# Mutations in a nanobody designed against a ComFB family protein

The target was the late competence development ComFB family protein from Thermithiobacillus.

Target sequence: MEFENVHNYFEHLVFNQVRKQLQDVSQDFCEDVACVALNSLPPRYVRQSVDLLFYMSIEESKEMEGRVEAAVTQAIEYVSTRMRDREGI

Starting nanobody, numbered sequentially along the chain: QVQLVESGGGLVQAGGSLRLSCAASGRTLSKYLIGWFRQAPGKEREFVAAIIWSDGTTYYADSVKGRFTISRDNAKNTVYLQMNSLKPEDTAVYYCAAAEGGYGSIYRAFEWTYWGQGTQVTVSS

The two are predicted to dock like this:
């Protein structure tokens, strides 16, 4: 039994947003940011089906994009602050 | 998991035709929506057309209905966009994209997971 069609809705959206907001930074930093952003978003697991791609309005999709963008922006600040604090020690 | 490579872009006169190709690689294309977006300078990516890989159902933006046709070749894992009656307004970088499914709106680029690098289409008057 395989569960290849069960995914977190936010996963790839966060990854794309990290690529958009960050360039020329380490892979480890990007991965830390992605983890923090995903952990700050509510859990949303979906069954992958093209039929489900028609159940969200354009307005709901815009709202969701804003939430993902903000989560990544806040995650960058959080990870950056913790890195500066470690270096200050 | 899905890699997309576009080809077929170029310069064409108004009223002319071009066919874009998008070669897809991946294990389970049958669960994906494959489609095209375009981006003119200074604008957001705009939905053009999509095809459901498993059953061939197609969707088109109003601005291209009757002029563009999306199709697929299962044997080659390739999606085509036949663009006829081209207008200067069709000038853009055309991107192939794939959507994994879940909740979303097919008309918004935000919902699409995998993207190609794009191919330039220029329609001169």
């Amino acid at each position: 039994m395989e569960f290849e069609n069960v995914h977190n809705y936010f996963e790839h959206l966060v990854f794309n947003q990290v690529r958009k907001q960050l360039q020329d930074v380490s892979q480890d930093f990007c991965e830390d940011v992605a983890c923090v952003a995903l952990n700050s978003l509510p859990p949303r697991y979906v069954r992958q089906s093209v039929d489900l791609l028609f159940y969200m309005s354009i307005e709901e999709s815009k709202e969701m994009e804003g939430r993902v963008e903000a989560a990544v922006t806040q995650a960058i600040e959080y990870v950056s602050t913790r890195m500066r604090d470690r270096e200050g020690i | 998991q899905v890699q997309l490579v576009e080809s077929g872009g170029g310069l064409v006169q108004a009223g002319g035709s071009l066919r874009l190709s998008c070669a897809a690689s991946g294990r389970t294309l049958s669960k994906y929506l494959i489609g095209w977006f375009r981006q003119a300078p200074g604008k957001e990516r705009e939905f053009v057309a999509a095809i459901i890989w498993s059953d061939g159902t197609t969707y088109y933006a109003d601005s291209v209905k009757g002029r563009f046709t999306i199709s697929r070749d299962n044997a080659k894992n390739t999606v085509y966009l036949q663009m006829n009656s081209l207008k200067p307004e069709d000038t853009a970088v055309y991107y192939c994209a794939a959507a994994e499914g879940g909740y979303g709106s097919i008309y918004r680029a935000f919902e699409w997971t995998y993207w190609g690098q794009g191919t330039q289409v220029t329609v001169s008057s």

The structures and binding effects described here may be plausible, but all were predicted and none measured.

## 1. F110Y

The CDR3 mutation F110Y gave weaker predicted binding than the starting nanobody. Neither molecule could be placed reliably on the target, so no contact explained the cost of the added hydroxyl. The starting design remained the incumbent, the best design so far.

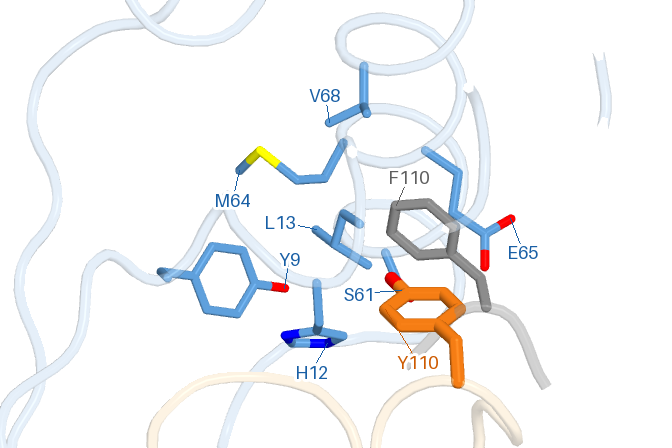
F110Y near target L13, M64, E65 and V68, with the old side chain gray, the new one orange and target residues blue. Here and below, any dashes link polar atoms that lie close in one sampled model; the discussion ignores those that don't recur across predictions.

## 2. R108Y

R108Y, also in CDR3, left predicted binding about the same. The binding geometry was uncertain with either the cationic or the aromatic side chain, and the incumbent was kept.

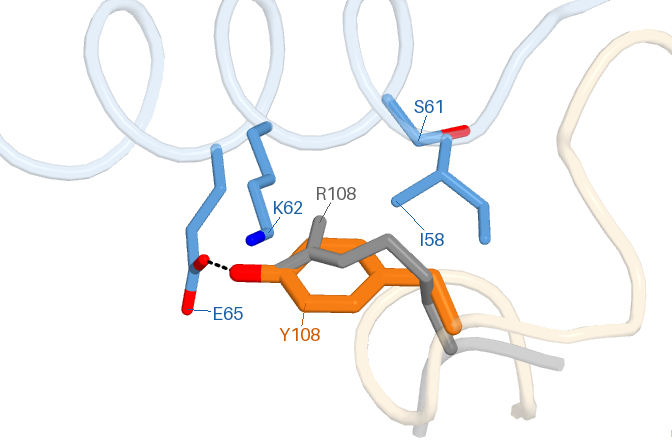
R108Y beside target I58, S61, K62 and E65.

## 3. E100R and T113H

With E100R and T113H together in CDR3, the modelled interaction became stronger. A defined binding mode emerged in which binder R100 lay against target Q48, while binder H113 rested on target H12 and hydrogen-bonded through its backbone to target N16. The charge reversal, the new imidazole ring or both could have been responsible. This mutant became the incumbent.

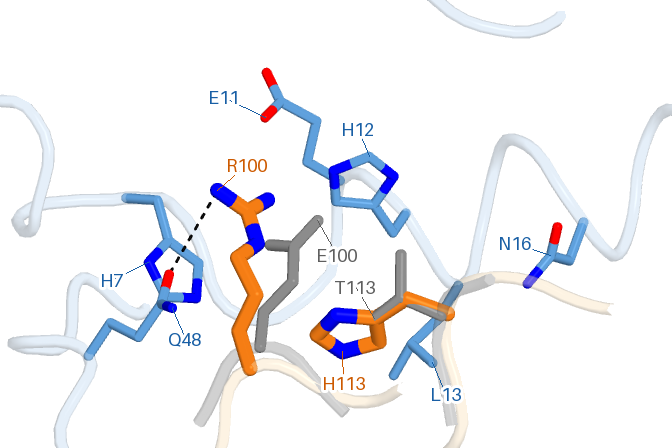
E100R and T113H with target H7, H12, N16 and Q48.

## 4. G101L

G101L was favored by the calculation. The CDR3 glycine had only grazed target loop residues Q48, S49 and L53, whereas leucine packed against target V50, suggesting a benefit from covering nonpolar surface. Binder R100 also gained a hydrogen bond to target H7, although binder L33 and I52 lost their packing with target L53 and V50, respectively. The mutation was carried forward.

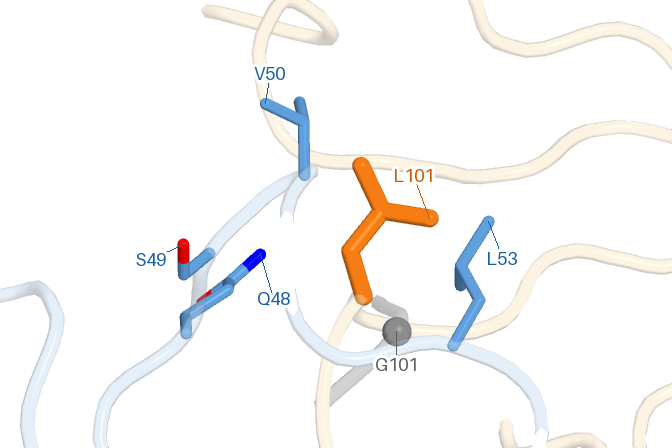
G101L beside target Q48, S49, V50 and L53.

## 5. Y59F and L101P

Combining Y59F in CDR2 with L101P in CDR3 made little difference to predicted binding. Binder F59 kept the tyrosine's contact with target F54 and added L53. Proline touched target Q48, V50 and L53 and formed a main-chain hydrogen bond with S49. Binder I52 regained target V50, and binder R100 switched its hydrogen bond from target H7 to Q48. The extra contacts brought no net advantage, and the incumbent stood.

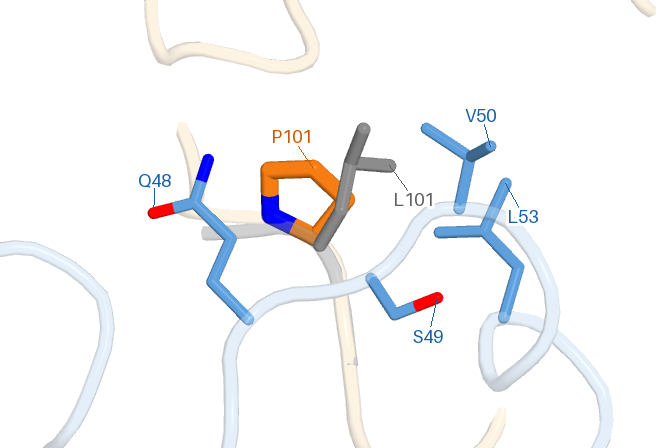
L101P beside target Q48, S49, V50 and L53.

## 6. Y59F

Alone, Y59F was computed to be roughly neutral and was not adopted. The ring again met target L53 as well as F54, so the tyrosine hydroxyl appeared dispensable at this hydrophobic patch. By inference, L101P had also been close to neutral.

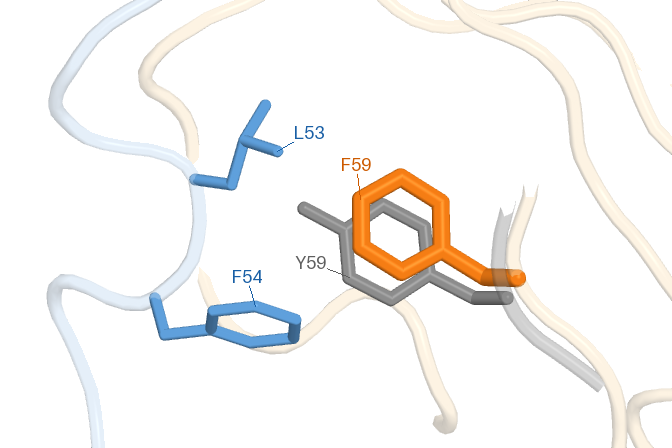
Y59F next to target L53 and F54.

## 7. Y107F and E111N

The CDR3 mutant carrying Y107F and E111N was predicted to bind far worse and was discarded. In the incumbent, binder Y107 leaned on target F54, and binder E111 both packed and hydrogen-bonded with target Y9 and S61. The mutant had no reliable placement. The shorter, neutral asparagine may have failed to reach the glutamate's partners, but the lost tyrosine hydroxyl could also have mattered.

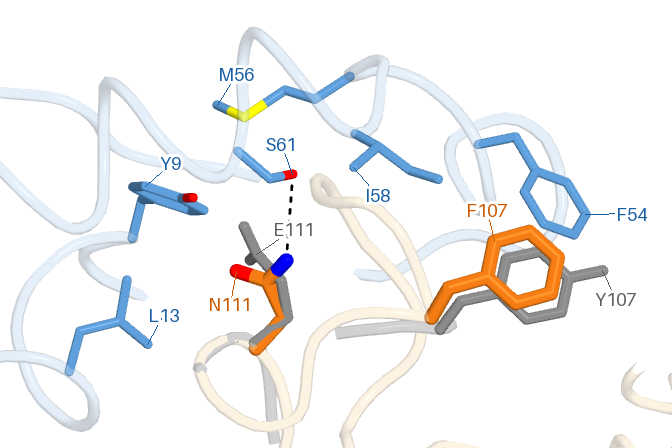
Y107F and E111N with target Y9, F54 and S61.

## 8. G102D and Y114W

The calculation strongly disfavored G102D with Y114W, and neither was kept. In CDR3, G102 had sat close to target R47, S49, L52 and L53, while binder Y114 lay against target H12 and hydrogen-bonded to it. No dependable complex was obtained for the mutant. Aspartate may have crowded the target loop, or tryptophan may have disrupted the histidine contact.

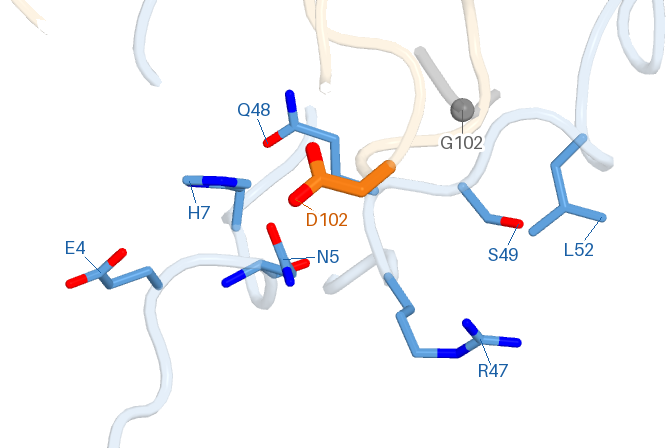
G102D laid onto the incumbent's pose, near target R47, Q48, S49 and L52.

## 9. S105W and R108N

Predicted binding was weaker with S105W and R108N, so the incumbent was retained. Tryptophan packed against target S57 and I58, where the CDR3 serine had made only slight contact. Binder R108 had stretched along target helix residues I58, S61 and K62, hydrogen-bonding to S61 and forming a salt bridge with E65. Asparagine offered hydrogen bonds to target S61 and E65 but lost the packing and charge pairing, which may have outweighed any benefit from tryptophan.

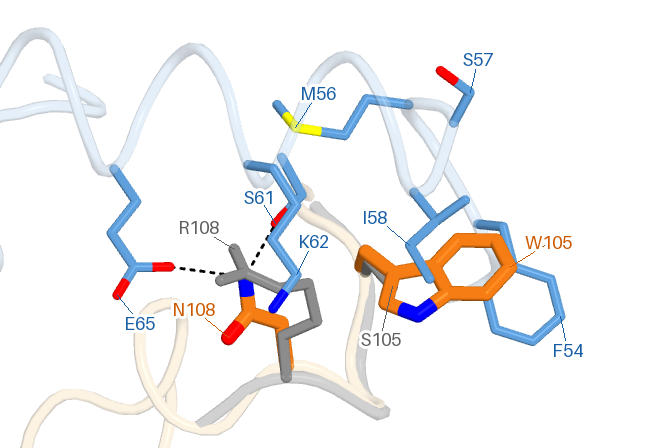
S105W and R108N with target S57, I58, S61, K62 and E65.

## 10. S54N and F110S

S54N in CDR2 with F110S in CDR3 was computed to be highly unfavorable and was rejected. Binder S54 had merely brushed target V50, but binder F110 had nestled among target helix residues L13, M64, E65 and V68. The mutant lacked a well-defined binding mode. Removing the ring from this largely hydrophobic surface seemed the likelier cause, although the mutations were not separated.

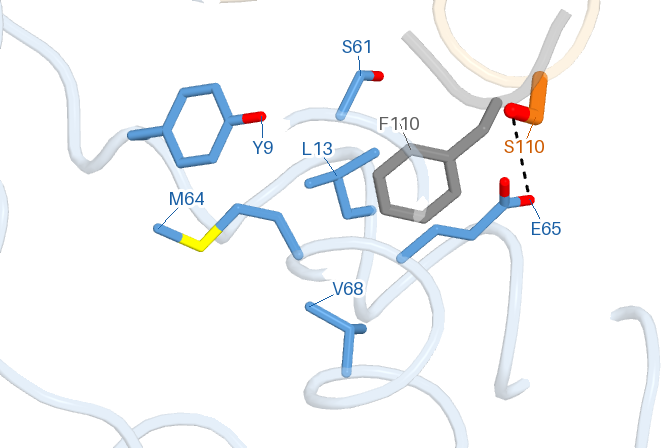
F110S among target L13, M64, E65 and V68.

## 11. R108L

R108L weakened the modelled interaction and was set aside. Leucine preserved the packing along target I58, S61 and K62 but could supply neither hydrogen bonds to S61 nor the salt bridge with E65. Binder R100 also lost its hydrogen bond to target H7. Nonpolar contact alone apparently could not replace arginine on this helix.

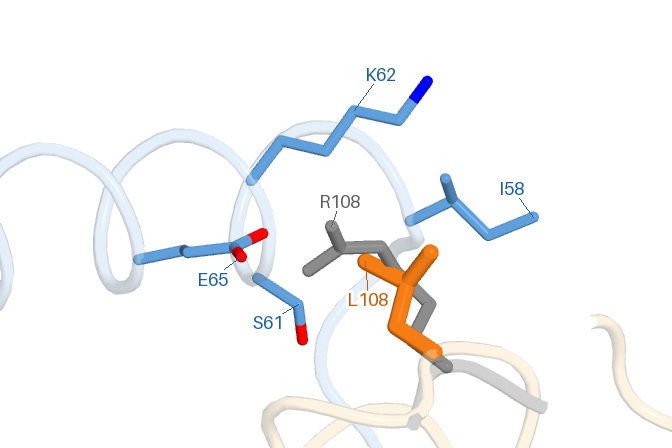
R108L beside target I58, S61, K62 and E65.

## 12. S105N

The S105N mutant was predicted to bind better and became the incumbent. Serine had only skimmed target M56, I58 and S61, whereas the longer asparagine hydrogen-bonded to the M56 backbone. Binder G102 and G104 gained main-chain hydrogen bonds with target S49 and Y55, respectively, and binder Y103 came against target H7. The amide may have helped seat this whole stretch of CDR3 along the target loop.

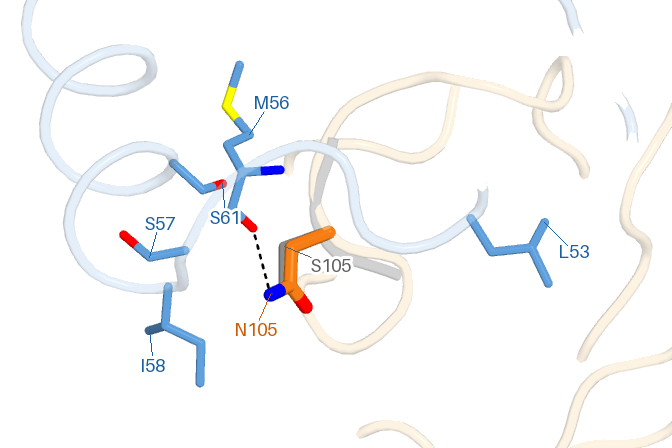
S105N near target M56, S57, I58 and S61.

## 13. H113T

The reversion H113T was disfavored by the calculation, and histidine stayed. Both residues contacted target H12 and made a backbone hydrogen bond to target N16, so local contacts did not explain the difference. Elsewhere, binder Y114 lost its hydrogen bond to target H12 and binder I52 and Y103 lost some packing, although binder R100 and Y103 gained hydrogen bonds. Histidine may have helped indirectly by positioning its neighbors.

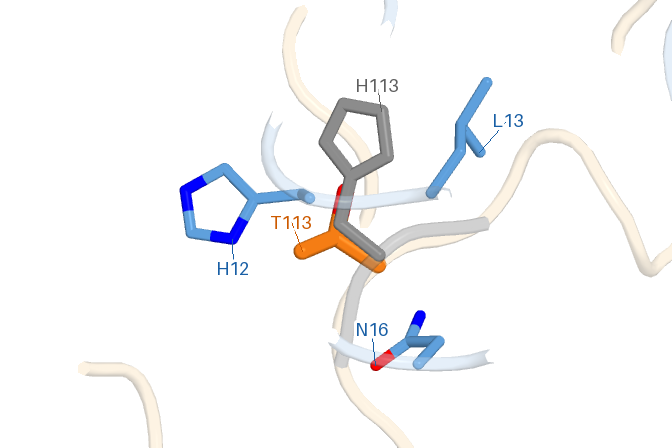
H113T beside target H12, L13 and N16.

## 14. E111Q

E111Q led to weaker predicted binding and was not retained. Glutamine still hydrogen-bonded to target Y9 and S61 but no longer packed against them. Binder R108 lost its hydrogen bonds with target S61, and binder Y103 its packing with target H7. Because glutamine and glutamate are similar in size, the result suggested a role for the charge, perhaps in orienting binder R108.

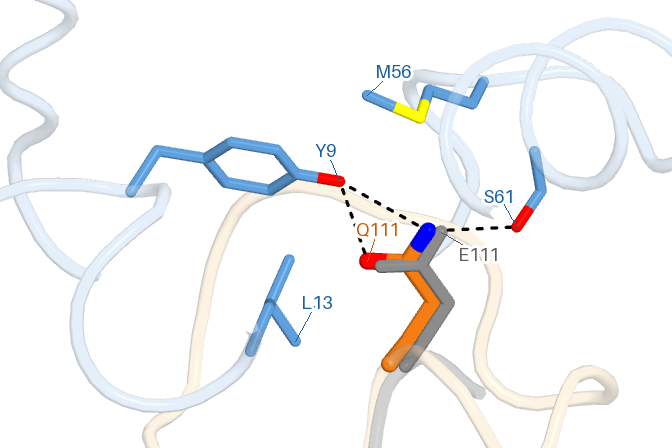
E111Q with target Y9, L13, M56 and S61.

## 15. G102L and G104D

The modelled interaction became far weaker with G102L and G104D, leaving the incumbent in place. Binder G102 had formed main-chain hydrogen bonds with target S49 and L52, and binder G104 with target Y55 and M56. Their replacements made only glancing contact. Glycine permits close approach and unusual backbone angles, so a side chain at either or both positions probably prevented the chains from pairing.

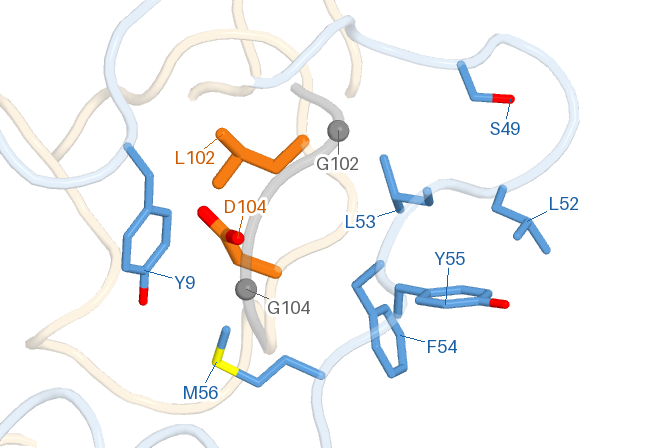
G102L and G104D along target S49, L52, Y55 and M56.

## 16. K31H and L101Y

The calculation strongly favored K31H in CDR1 with L101Y in CDR3, and both were carried forward. Histidine exchanged the lysine's salt bridge with target E4 for packing, while hydrogen bonds to target N5 and Q48 persisted. Tyrosine gave up the leucine's contact with target V50 and main-chain bond with S49, instead spreading over Q48, S49 and L53 and hydrogen-bonding through its backbone to Q48.

Binder R100 gained hydrogen bonds to target Q48 and the E4 backbone, and binder I52 shifted from target L53 to V50. Binder G102 lost its bond with target S49, and binder Y103 its packing with target H7. A better fit around target E4 and Q48 was a plausible explanation, but neither mutation could be credited alone.

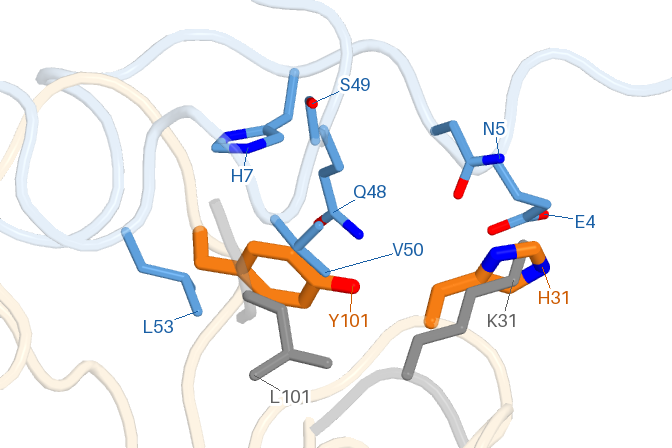
K31H and L101Y with target E4, N5, Q48, S49 and L53.

## 17. R108N

On its own, R108N made predicted binding far weaker and was rejected. Asparagine touched target I58 and K62 and hydrogen-bonded to S61 and E65, but the salt bridge, the packing with S61 and the bond to its backbone disappeared. Binder H31 also lost its packing with target E4, and binder Y101 its bond to target Q48. New packing by binder I52 and N105 did not compensate, suggesting that arginine's reach and charge mattered.

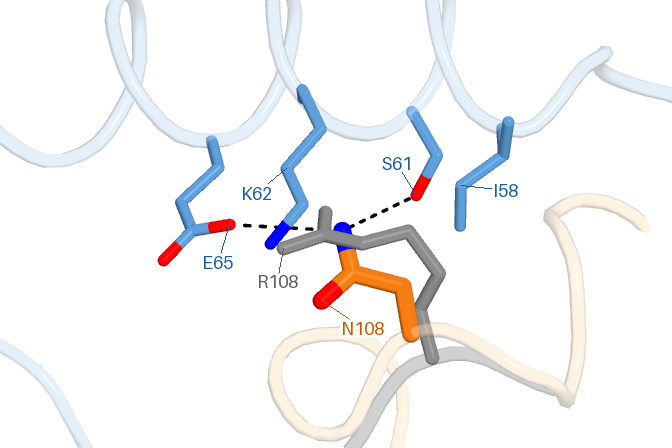
R108N beside target I58, S61, K62 and E65.

## 18. N105S and R108H

Together, N105S and R108H were computed to be very unfavorable, and the incumbent was unchanged. Serine gave up the hydrogen bond to the target M56 backbone. Histidine, shorter than arginine and usually neutral, lay along the target helix and hydrogen-bonded to S61 and E65 without a salt bridge. Binder Y101 and I106 also lost backbone hydrogen bonds with target Q48 and L53, respectively. Both mutations plausibly contributed.

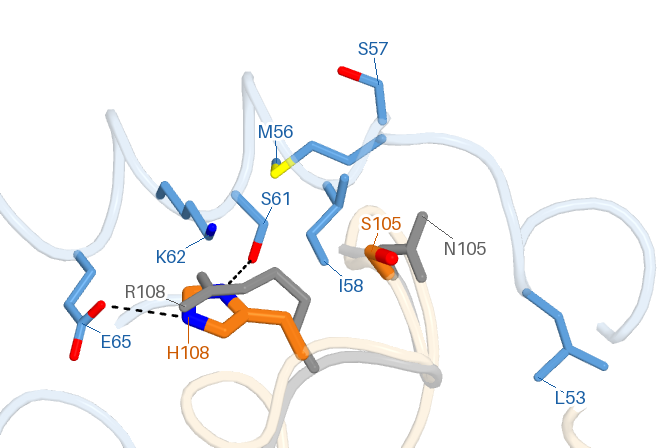
N105S and R108H with target M56, I58, S61, K62 and E65.

## 19. W112R and Y114L

With W112R and Y114L in CDR3, the nanobody was predicted to bind far worse, and neither mutation was adopted. Binder W112 had hydrogen-bonded through its backbone to target N16, and binder Y114 had engaged target H12. The mutant could not be positioned with confidence. Leucine lacks the tyrosine's ring and hydroxyl, and removing tryptophan may have altered the shape of CDR3, but their shares remained unresolved.

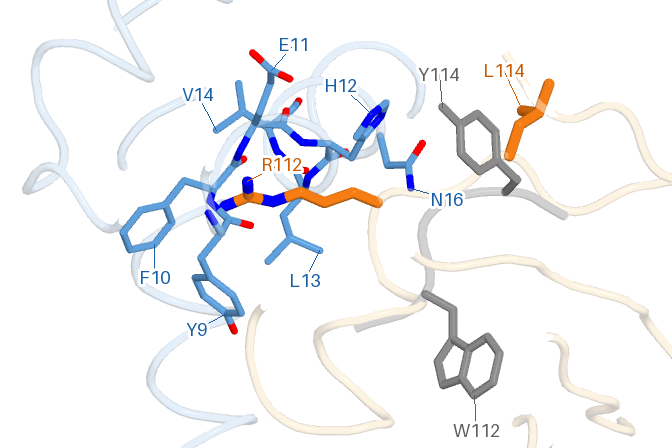
W112R and Y114L laid onto the incumbent's pose, near target H12, L13 and N16.

## Final design and target preferences

The best design was mutant 16, which differed from the start by K31H, E100R, G101Y, S105N and T113H. Its predicted binding was far stronger than that of the starting nanobody, and its interface was modelled with confidence.

Final sequence: QVQLVESGGGLVQAGGSLRLSCAASGRTLSHYLIGWFRQAPGKEREFVAAIIWSDGTTYYADSVKGRFTISRDNAKNTVYLQMNSLKPEDTAVYYCAAARYGYGNIYRAFEWHYWGQGTQVTVSS

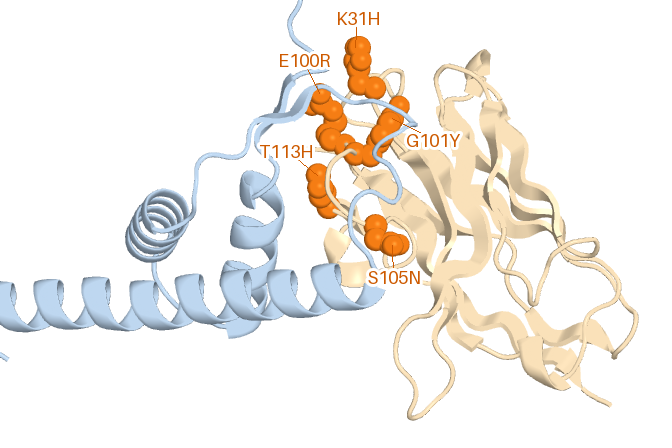
The final complex, with the target pale blue, the binder pale orange and side chains that differ from the start as orange spheres.

The predictions favored a CDR3 that ran backbone to backbone with target residues L52 to M56. This arrangement used glycines at binder positions 102 and 104 and an asparagine at 105 that reached the target main chain. Binder Y103 and I106 added packing and backbone bonds, though neither was varied. At binder position 101, leucine was preferred to glycine, and tyrosine with histidine at 31 was preferred further, accompanied by an arginine at 100 that linked target E4 and Q48. Either tyrosine or phenylalanine at binder position 59 suited target F54.

On the target helices, the calculation favored arginine at binder position 108 opposite target E65, glutamate at 111 between target S61 and nearby Y9, and histidine at 113 against target H12. Double mutants suggested, less directly, keeping binder F110 on the hydrophobic patch around target L13, M64 and V68, and binder W112 and Y114 beside target N16 and H12.

Once a binding mode was established, the predictions argued against shorter, uncharged residues at binder position 108, neutralizing 111, adding side chains to the glycines at 102 and 104, and stripping aromatic rings from the end of CDR3. Even replacements that kept hydrogen bonds to the same target residues were disfavored when they removed the charge at binder position 108 or 111.